# Designing a minibinder for a laminin G-like domain

Target, a laminin G-like domain of mouse laminin subunit alpha-3: VRTASFSRGGQMSFTNLDVPSLDRFQLSFGFQTFQPSGTLLNHQTRTSSLLVTLEDGHIALSTRDSSSPIFKSPGTYMDGLLHHVSVISDTSGLRLLIDDQVLRRNQRLASFSNAQQSLSMGGGYFEGCISNVFVQRMSQSPEVLDMASKSTKRDAFLGGC

Starting minibinder, 63 residues: GPSPRFLELEAEMRRAAEEGDEDAFRRAAAEQFASKEGQSAEGVIRRLQLILLWEELKAERRR

Predicted complex (target, then binder):
Amino acid sequence: VRTASFSRGGQMSFTNLDVPSLDRFQLSFGFQTFQPSGTLLNHQTRTSSLLVTLEDGHIALSTRDSSSPIFKSPGTYMDGLLHHVSVISDTSGLRLLIDDQVLRRNQRLASFSNAQQSLSMGGGYFEGCISNVFVQRMSQSPEVLDMASKSTKRDAFLGGC
Amino acid sequence: GPSPRFLELEAEMRRAAEEGDEDAFRRAAAEQFASKEGQSAEGVIRRLQLILLWEELKAERRR
């Protein structure tokens, strides 16, 4: 199952993700919404967090160490159409891609530890769909997350998009 | 597997990236993005790899 639908405040959480020690981090997903605000994805370890949100329709990327976003999209993404987001951090820096547009920053994200990783989707005022989520694990090729796998769901439903 | 047109656009993007032809790269990527196949999970992953190749080669040319 590669898609999930979310009611307002709905959330789907995956814990016990294998925690690689990586030179490269990648988080990618698609979403559809008419809502201007809400949480899209939140990836956490013991020492770090990466939060992807909508703020007045703009995609914002935030970390634990900052009170303001480290990236914010120039456009808005609340038209109900499918939009694709990728966050990539490696030795070349940090890139945020939205519908094939690249925002680039020299400073990469902090290195990941062997601590347990978690990933949550949805939350706040978000209402809509999230699909085709993948996170690079270890040095393996990225795999699309099976949303039917072990997860906690609240007002979030497999499929329905 | 991927349609002939999808593969054609991939080849065009790769060629354009290697030659530094930005207009050709952007045009091929935009057409693929607009297609249903290009918005699938597999299509997004494959196109992302080509976009990253473009960015890498562009950075190398600036040195």
């Amino acid at each position: 199952v590669r898609t999930a639908s979310f009611s307002r405040g709905g959330q789907m959480s995956f814990t016990n993700l294998d925690v690689p020690s990586l030179d490269r981090f990648q988080l990618s997903f698609g979403f559809q919404t008419f809502q201007p605000s809400g949480t899209l994805l939140n990836h956490q370890t013991r020492t770090s967090s990466l939060l992807v949100t909508l703020e007045d329709g703009h995609i914002a990327l935030s970390t634990r160490d900052s009170s303001s976003p480290i990236f914010k999209s120039p456009g808005t993404y609340m038209d109900g159409l499918l939009h694709h987001v990728s966050v990539i951090s490696d030795t070349s820096g940090l890139r945020l891609l939205i519908d094939d547009q690249v925002l680039r920053r020299n400073q990469r994200l902090a290195s990941f530890s062997n601590a347990q990783q978690s990933l949550s989707m949805g939350g706040g005022y978000f209402e809509g769909c999230i699909s085709n989520v993948f996170v690079q694990r270890m040095s393996q090729s990225p795999e699309v997350l099976d949303m039917a796998s072990k997860s906690t769901k609240r007002d979030a439903f497999l499929g329905g998009c | 597997g991927p349609s002939p047109r999808f593969l054609e656009l991939e080849a065009e993007m790769r060629r354009a990236a290697e030659e530094g032809d930005e207009d050709a790269f952007r045009r091929a990527a935009a057409e693929q993005f607009a297609s249903k196949e290009g918005q699938s999970a597999e299509g997004v992953i494959r196109r992302l790899q080509l976009i990253l190749l473009w960015e890498e080669l562009k950075a190398e040319r600036r040195r």

The site lies on a sheet where the target's hydrophobic Ile88, Leu97, Val102 and Phe134 mix with polar Gln26, His84, Ser86 and Gln136. Target loops add Arg2, Leu82, Asp99, Asp100, Asn132, Pro142 and Val144.

The binder initially docks mainly through helix 3, setting Val44, Ile45, Leu48, Ile51 and Leu52 against the sheet, with help from helix 2 and the connecting loop. Each variant edits the running best, initially the starting design, and is compared with it. All structures and effects on binding described here are computed, not measured.

## The binder's helices against the sheet

Is binding gained or reduced with A29H + S40N + A41V + E55Y?

Prediction: Reduced, sharply. Beforehand, binder Ala41 rests on target Asn132 and binder Glu55 on target Val102, while the other two positions only graze the site. The variant has no reliable docking arrangement. Every edit adds bulk, so crowding is possible, but no culprit can be identified.

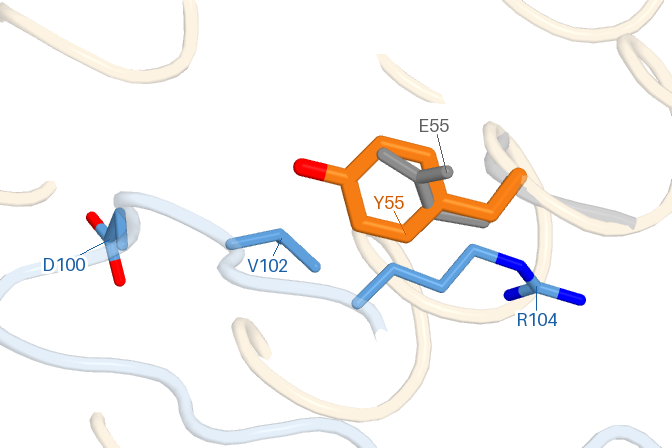
E55Y is laid onto the earlier design's pose, with the old side chain gray, the new one orange, and target Asp100, Val102 and Arg104 blue. Only one of the repeated predictions is pictured each time, with dashes for its possible hydrogen bonds; the text counts only contacts that most of the models share.

Verdict on F33Y + V44T + L48S + E55D?

Prediction: Strongly beneficial, and all four edits enter the running best. The binder shifts its pose. In helix 3, Ser48 trades leucine's packing on target Ser86, Ile88 and Leu97 for a hydrogen bond to target Gln26. Thr44 adds contact with target Phe134, and Asp55 forms a salt bridge with target Arg104. In helix 2, position 33 moves from target Asp99 to Leu82 and His84. A small polar residue at 48 may let the helix settle better, though no edit is tested alone.

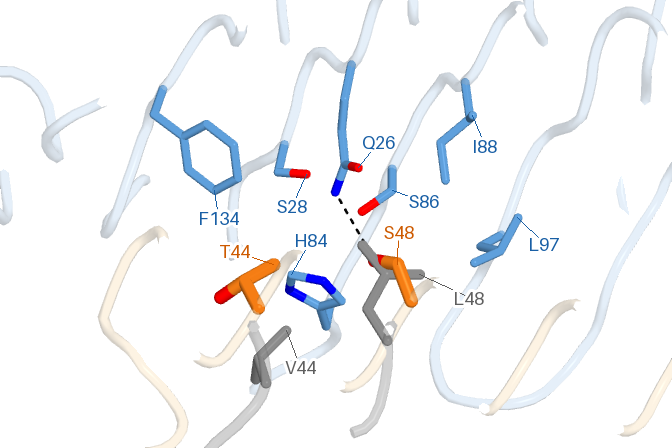
L48S and V44T are shown with target Gln26, His84, Ile88, Leu97 and Phe134.

Should I expect Y33L + A41P + D55E to leave binding intact, or change it?

Prediction: Change it, for the better, making this the running best. Binder Pro41 keeps alanine's contacts with target Phe134 and Pro142 and exchanges target Glu143 for Val144. Proline suits the beginning of a helix, and its ring plausibly fits this nonpolar patch. Binder Leu33 lies against target His84 and Asp99. The restored Glu55 lacks the bridge to target Arg104, and binder Arg47 takes over from binder Arg26 in pairing with target Asp100.

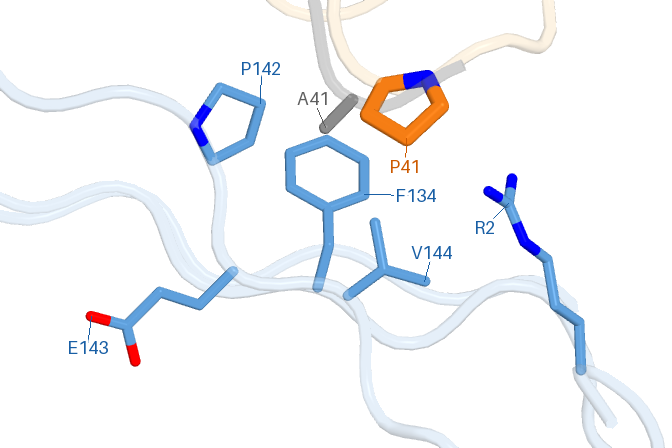
A41P is shown with target Phe134, Pro142, Glu143 and Val144.

## Helix 3 and the patches around target Ile88 and Phe134

Is binding gained or reduced with Q39L + L52I + A59K?

Prediction: Greatly reduced. Binder position 39 still meets target His84, and position 52 still meets target Ile88 and Arg95. However, where alanine only brushed target Arg104, binder Lys59 brings a second positive charge close. Repulsion may contribute, as may the altered side-chain shapes at the other two positions.

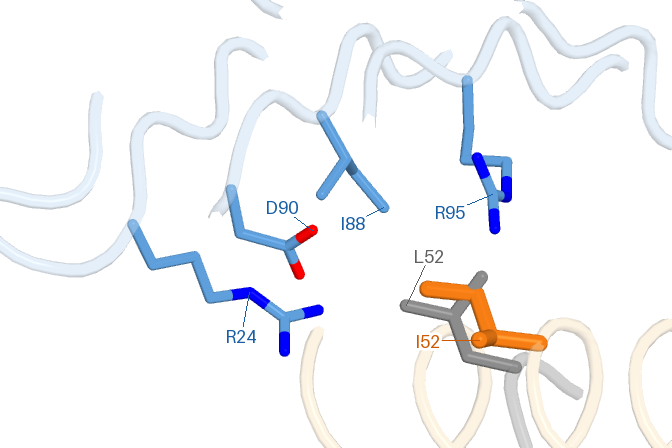
L52I is shown with target Arg24, Ile88, Asp90 and Arg95.

Verdict on I45F + L52E?

Prediction: Highly detrimental. Binder Ile45 nestles against target Phe134, Gln136 and Pro142, whereas phenylalanine lies against target Arg24 and Met138. Binder Ser48 also loses its hydrogen bond. Binder Glu52 gains a salt bridge to target Arg95 but gives up target Ile88, suggesting that the charge pair cannot repay the lost packing.

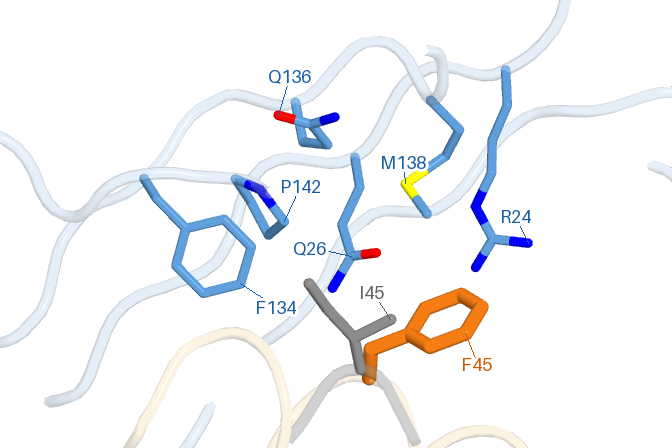
I45F is shown with target Arg24, Phe134, Gln136, Met138 and Pro142.

Should I expect P41A + I45Y + E55K + A59G to leave binding intact, or change it?

Prediction: Change it, much for the worse, with no dependable pose. Binder Pro41 and Ile45, which both cover target Phe134 and Pro142, are replaced together. The charge at 55 also reverses, and glycine tends to loosen helices. Any of these could matter.

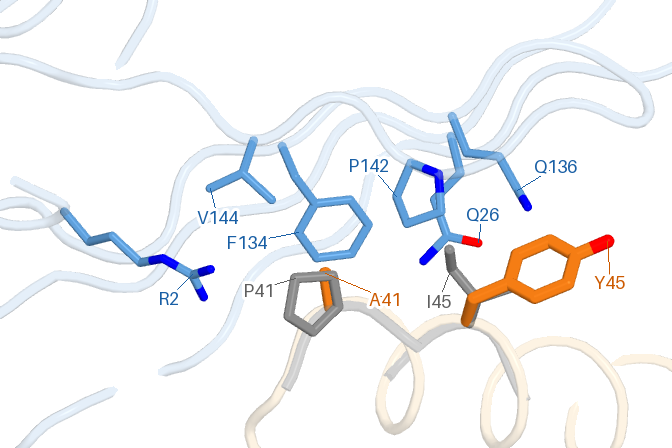
I45Y and P41A are laid onto the earlier pose beside target Phe134, Gln136, Pro142 and Val144.

Is binding gained or reduced with R26M + I45M + S48A + I51V?

Prediction: Reduced by a wide margin, and the binder's placement becomes uncertain. In the running best, binder Arg26 hydrogen-bonds to the backbone of target Asp100, and binder Ser48 to target Gln26. Neither replacement side chain can supply those bonds. Two packing isoleucines change too, so the cause remains unresolved.

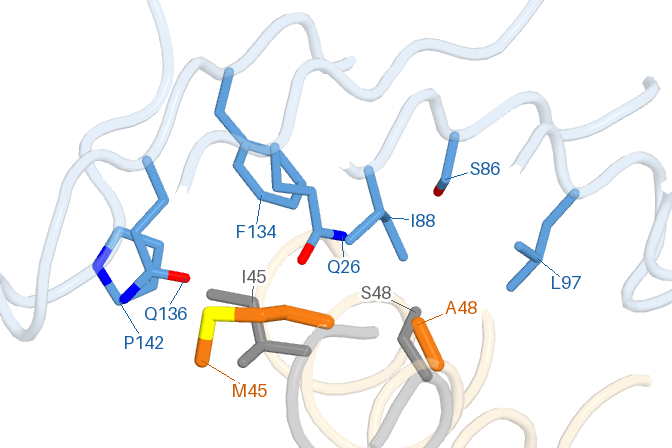
I45M and S48A are shown with target Gln26, Ser86, Phe134 and Gln136.

## The binder's loop and its flanking helices

Verdict on Q39P + Q49T?

Prediction: Severely detrimental. Binder Gln39 leans on target His84, but proline only skims it and target Asn132. Binder position 49 is marginal before and after. Proline may constrain the loop unfavorably, and it also removes glutamine's capacity for hydrogen bonding.

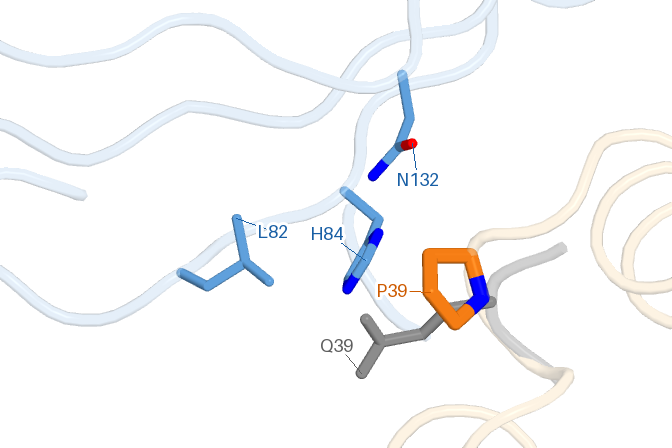
Q39P is shown with target Leu82, His84 and Asn132.

Should I expect L33M + L52F + A59V to leave binding intact, or change it?

Prediction: Change it, for the worse. Binder Met33 adds a backbone hydrogen bond to target His84, and binder Phe52 extends to target Val102, while Val59 makes no lasting contact. The salt bridge with target Asp100 passes from binder Arg47 to Arg26. These contacts do not clearly explain the decline.

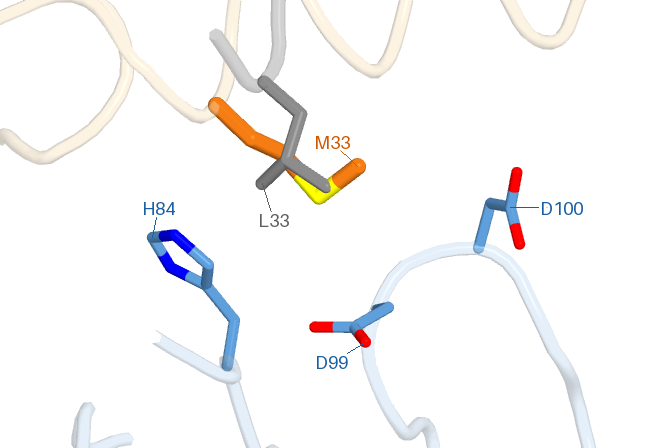
L33M is shown with target His84, Asp99 and Asp100.

Is binding gained or reduced with S35L + I51V + L52E?

Prediction: Reduced heavily, leaving no trustworthy pose. Binder Ser35 has no stable target partner to lose, but binder Ile51 covers target Leu97 and Asp100, and binder Leu52 covers target Ile88 and Arg95. Shortening one and charging the other plausibly disrupts this largely hydrophobic packing.

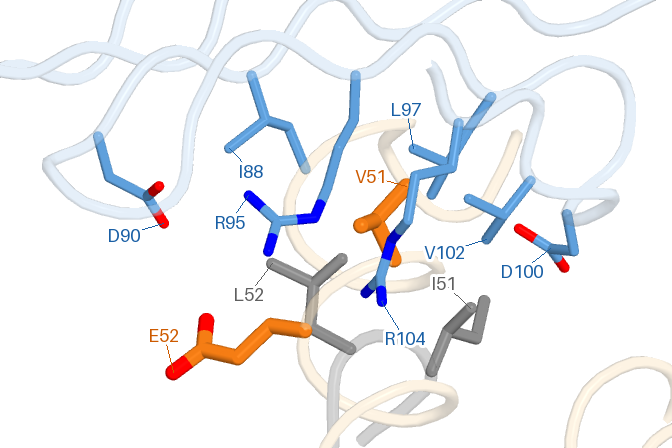
L52E and I51V are laid onto the earlier pose beside target Ile88, Arg95, Leu97 and Asp100.

Verdict on I45P + R47K?

Prediction: Strongly detrimental, with no convincing bound arrangement. Unlike position 41, binder position 45 lies a turn into helix 3, where proline probably distorts the backbone and disturbs packing on target Phe134. Lysine preserves the charge that binder Arg47 offers target Asp100, but has different hydrogen-bonding geometry.

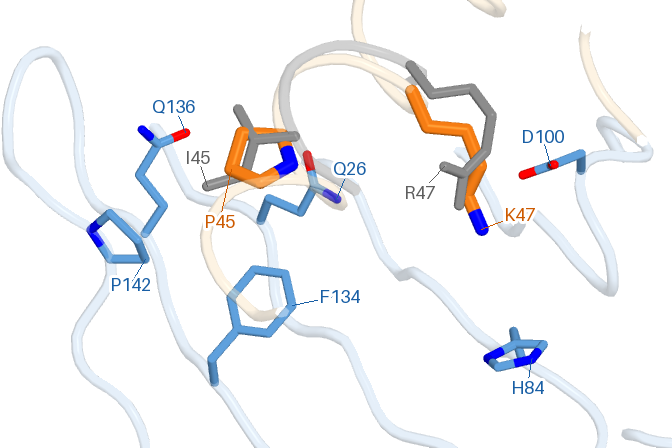
I45P and R47K are laid onto the earlier pose beside target Asp100, Phe134, Gln136 and Pro142.

Should I expect G38M + T44V to leave binding intact, or change it?

Prediction: Change it, for the better, and both edits join the running best. In the binder's loop, Gly38 has no consistent contact, whereas Met38 reaches target His84, replacing binder Gln39 there. Binder Val44 keeps threonine's contact with target Phe134, and binder Arg47 gains a hydrogen bond to the backbone of target Asp99. More nonpolar surface against the two rings may explain the gain, though the edits cannot be separated.

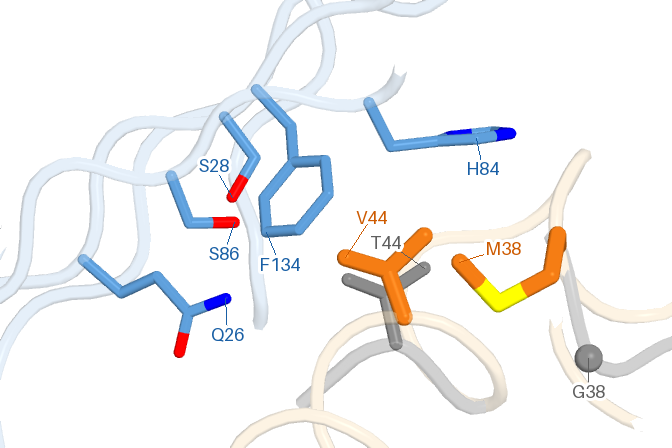
T44V and G38M are shown with target Ser28, His84, Ser86 and Phe134.

## The hydrophobic strip and its polar rim

Is binding gained or reduced with I45A + I51V?

Prediction: Reduced. Binder Ala45 loses isoleucine's packing on target Phe134, Gln136 and Pro142, only grazing target Gln26 and Gln136. Binder Val51 still reaches target Leu97, and binder Leu52 gains contacts, so the gap at 45 seems the likelier cause.

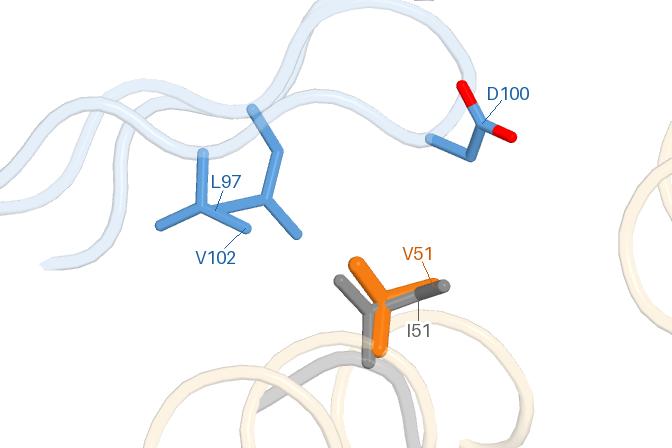
I51V is shown with target Leu97, Asp100 and Val102.

Verdict on Q39E + P41I + R47F + E55R?

Prediction: Very detrimental, and no reliable pose emerges. In the running best, binder Gln39 now hydrogen-bonds to target Asn132 and, through its backbone, to target Arg2. The variant charges that position, replaces the proline ring, reverses the charge at 55 and removes Arg47's salt bridge to target Asp100. The damage may well be shared.

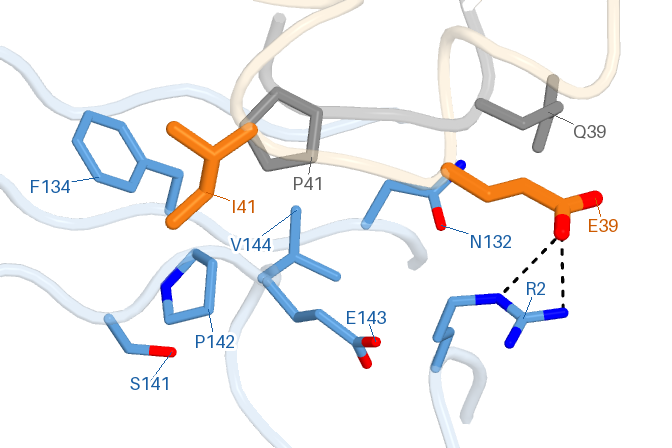
P41I and Q39E are shown with target Arg2, Asn132, Phe134, Pro142 and Val144.

Should I expect Q39Y + R47K to leave binding intact, or change it?

Prediction: Change it, for the worse. Binder Tyr39 rests on target Leu82 in place of the hydrogen bonds to target Arg2 and Asn132. Binder Lys47 retains the salt bridge to target Asp100 but loses the bond to the backbone of target Asp99. These hydrogen bonds appear to offer something that bulk and charge alone do not.

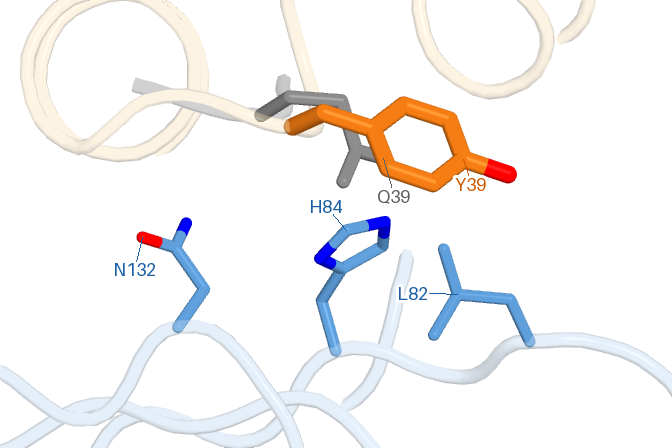
Q39Y is shown with target Leu82, His84 and Asn132.

Is binding gained or reduced with M38T + Q49Y?

Prediction: Reduced, steeply. The shorter binder Thr38 scarcely reaches target His84, and binder Tyr49 loses glutamine's faint contact with target Gln26. Methionine's reach may matter, but these modest contact changes do not fully account for so large a drop.

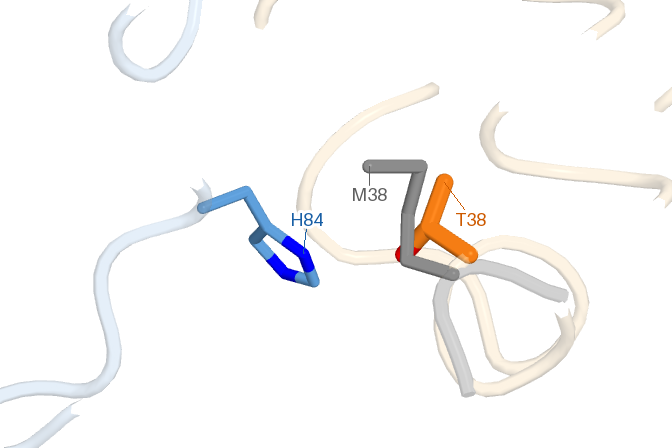
M38T is shown with target His84.

Verdict on L33A + R47E + E55Q?

Prediction: Deeply detrimental, with the docking left uncertain. Binder Glu47 would face target Asp99 and Asp100, probably turning attraction into repulsion. Binder Ala33 also removes most of a side chain lying on target His84 and Asp99, while Gln55 neutralizes the residue beside target Val102.

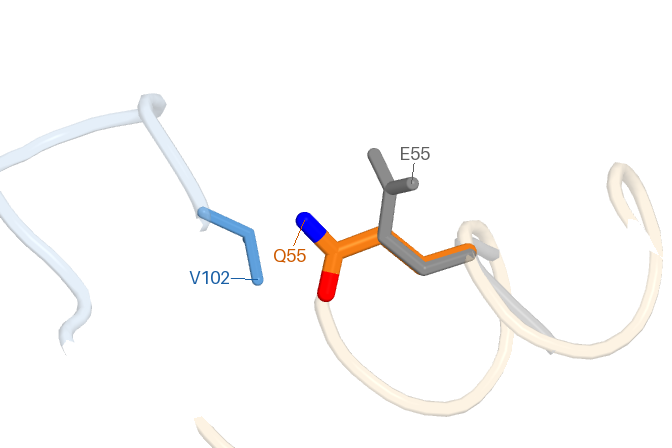
E55Q is laid onto the earlier pose beside target Val102.

Should I expect I45N + I51A + L52F to leave binding intact, or change it?

Prediction: Change it, greatly for the worse. Binder Asn45 exchanges isoleucine's packing for a hydrogen bond to target Gln26, while binder Ser48 loses its own bond to that residue. Binder Ala51 hardly reaches target Leu97. Binder Phe52 adds contact with target Val102, apparently too little to offset the loss of both isoleucines.

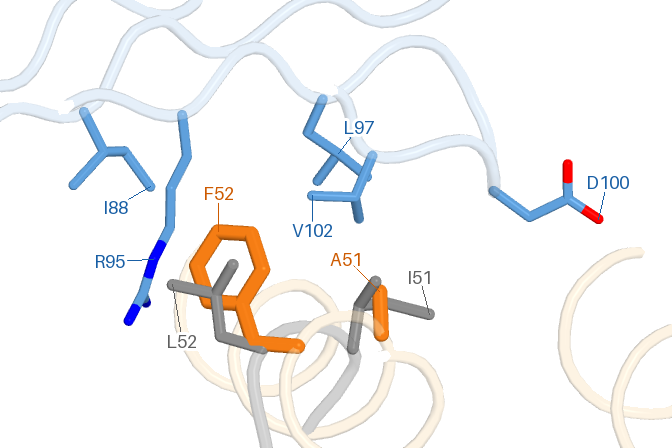
L52F and I51A are shown with target Ile88, Arg95, Leu97 and Val102.

## The whole interface

The best design overall carries F33L + G38M + A41P + L48S, with positions 44 and 55 back at their original residues. It is predicted to bind far better than the start, and its interface is modelled with confidence.

Final sequence: GPSPRFLELEAEMRRAAEEGDEDAFRRAAAEQLASKEMQSPEGVIRRSQLILLWEELKAERRR

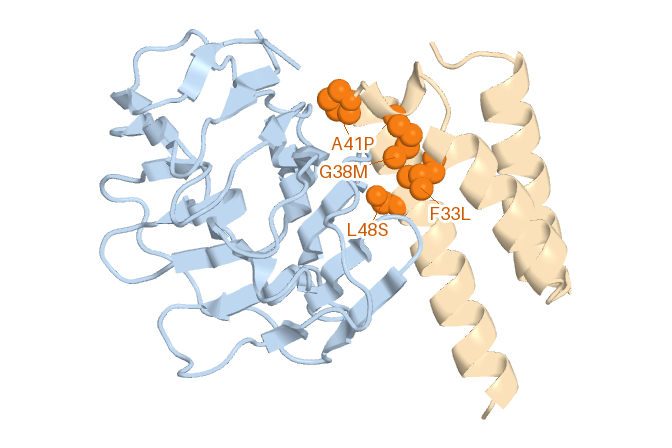
The final complex is shown with the target pale blue, the binder pale orange and the side chains that differ from the start as orange spheres.

## What this target wants from a binder

Because every variant combines edits, preferences at single positions are inferences. The predictions favor a hydrophobic strip along the binder's helix 3: Pro41, Val44 and Ile45 around target Phe134, Ile51 on target Leu97, and Leu52 on target Ile88 and Arg95. Position 45 looks especially demanding, since larger, smaller, more flexible and polar replacements all occur in losing variants. Within the strip, a small polar Ser48 suits target Gln26, and position 44 accepts threonine as well as valine.

At the rim, the predictions favor binder Leu33 and Met38 as nonpolar cover for target His84, binder Gln39 for hydrogen bonds to target Arg2 and Asn132, and binder Arg47 for the target's acidic Asp99 and Asp100. Binder position 55, beside target Val102, is acidic in every improved design.

The predictions argue against shrinking the binder's Ile45 and Ile51, charging or enlarging Leu52, replacing Arg47, putting proline at 39 or 45, and placing positive charge at 55 or 59 near target Arg104. They favor keeping the hydrophobic strip and its surrounding hydrogen bonds together over gaining a new contact at their expense.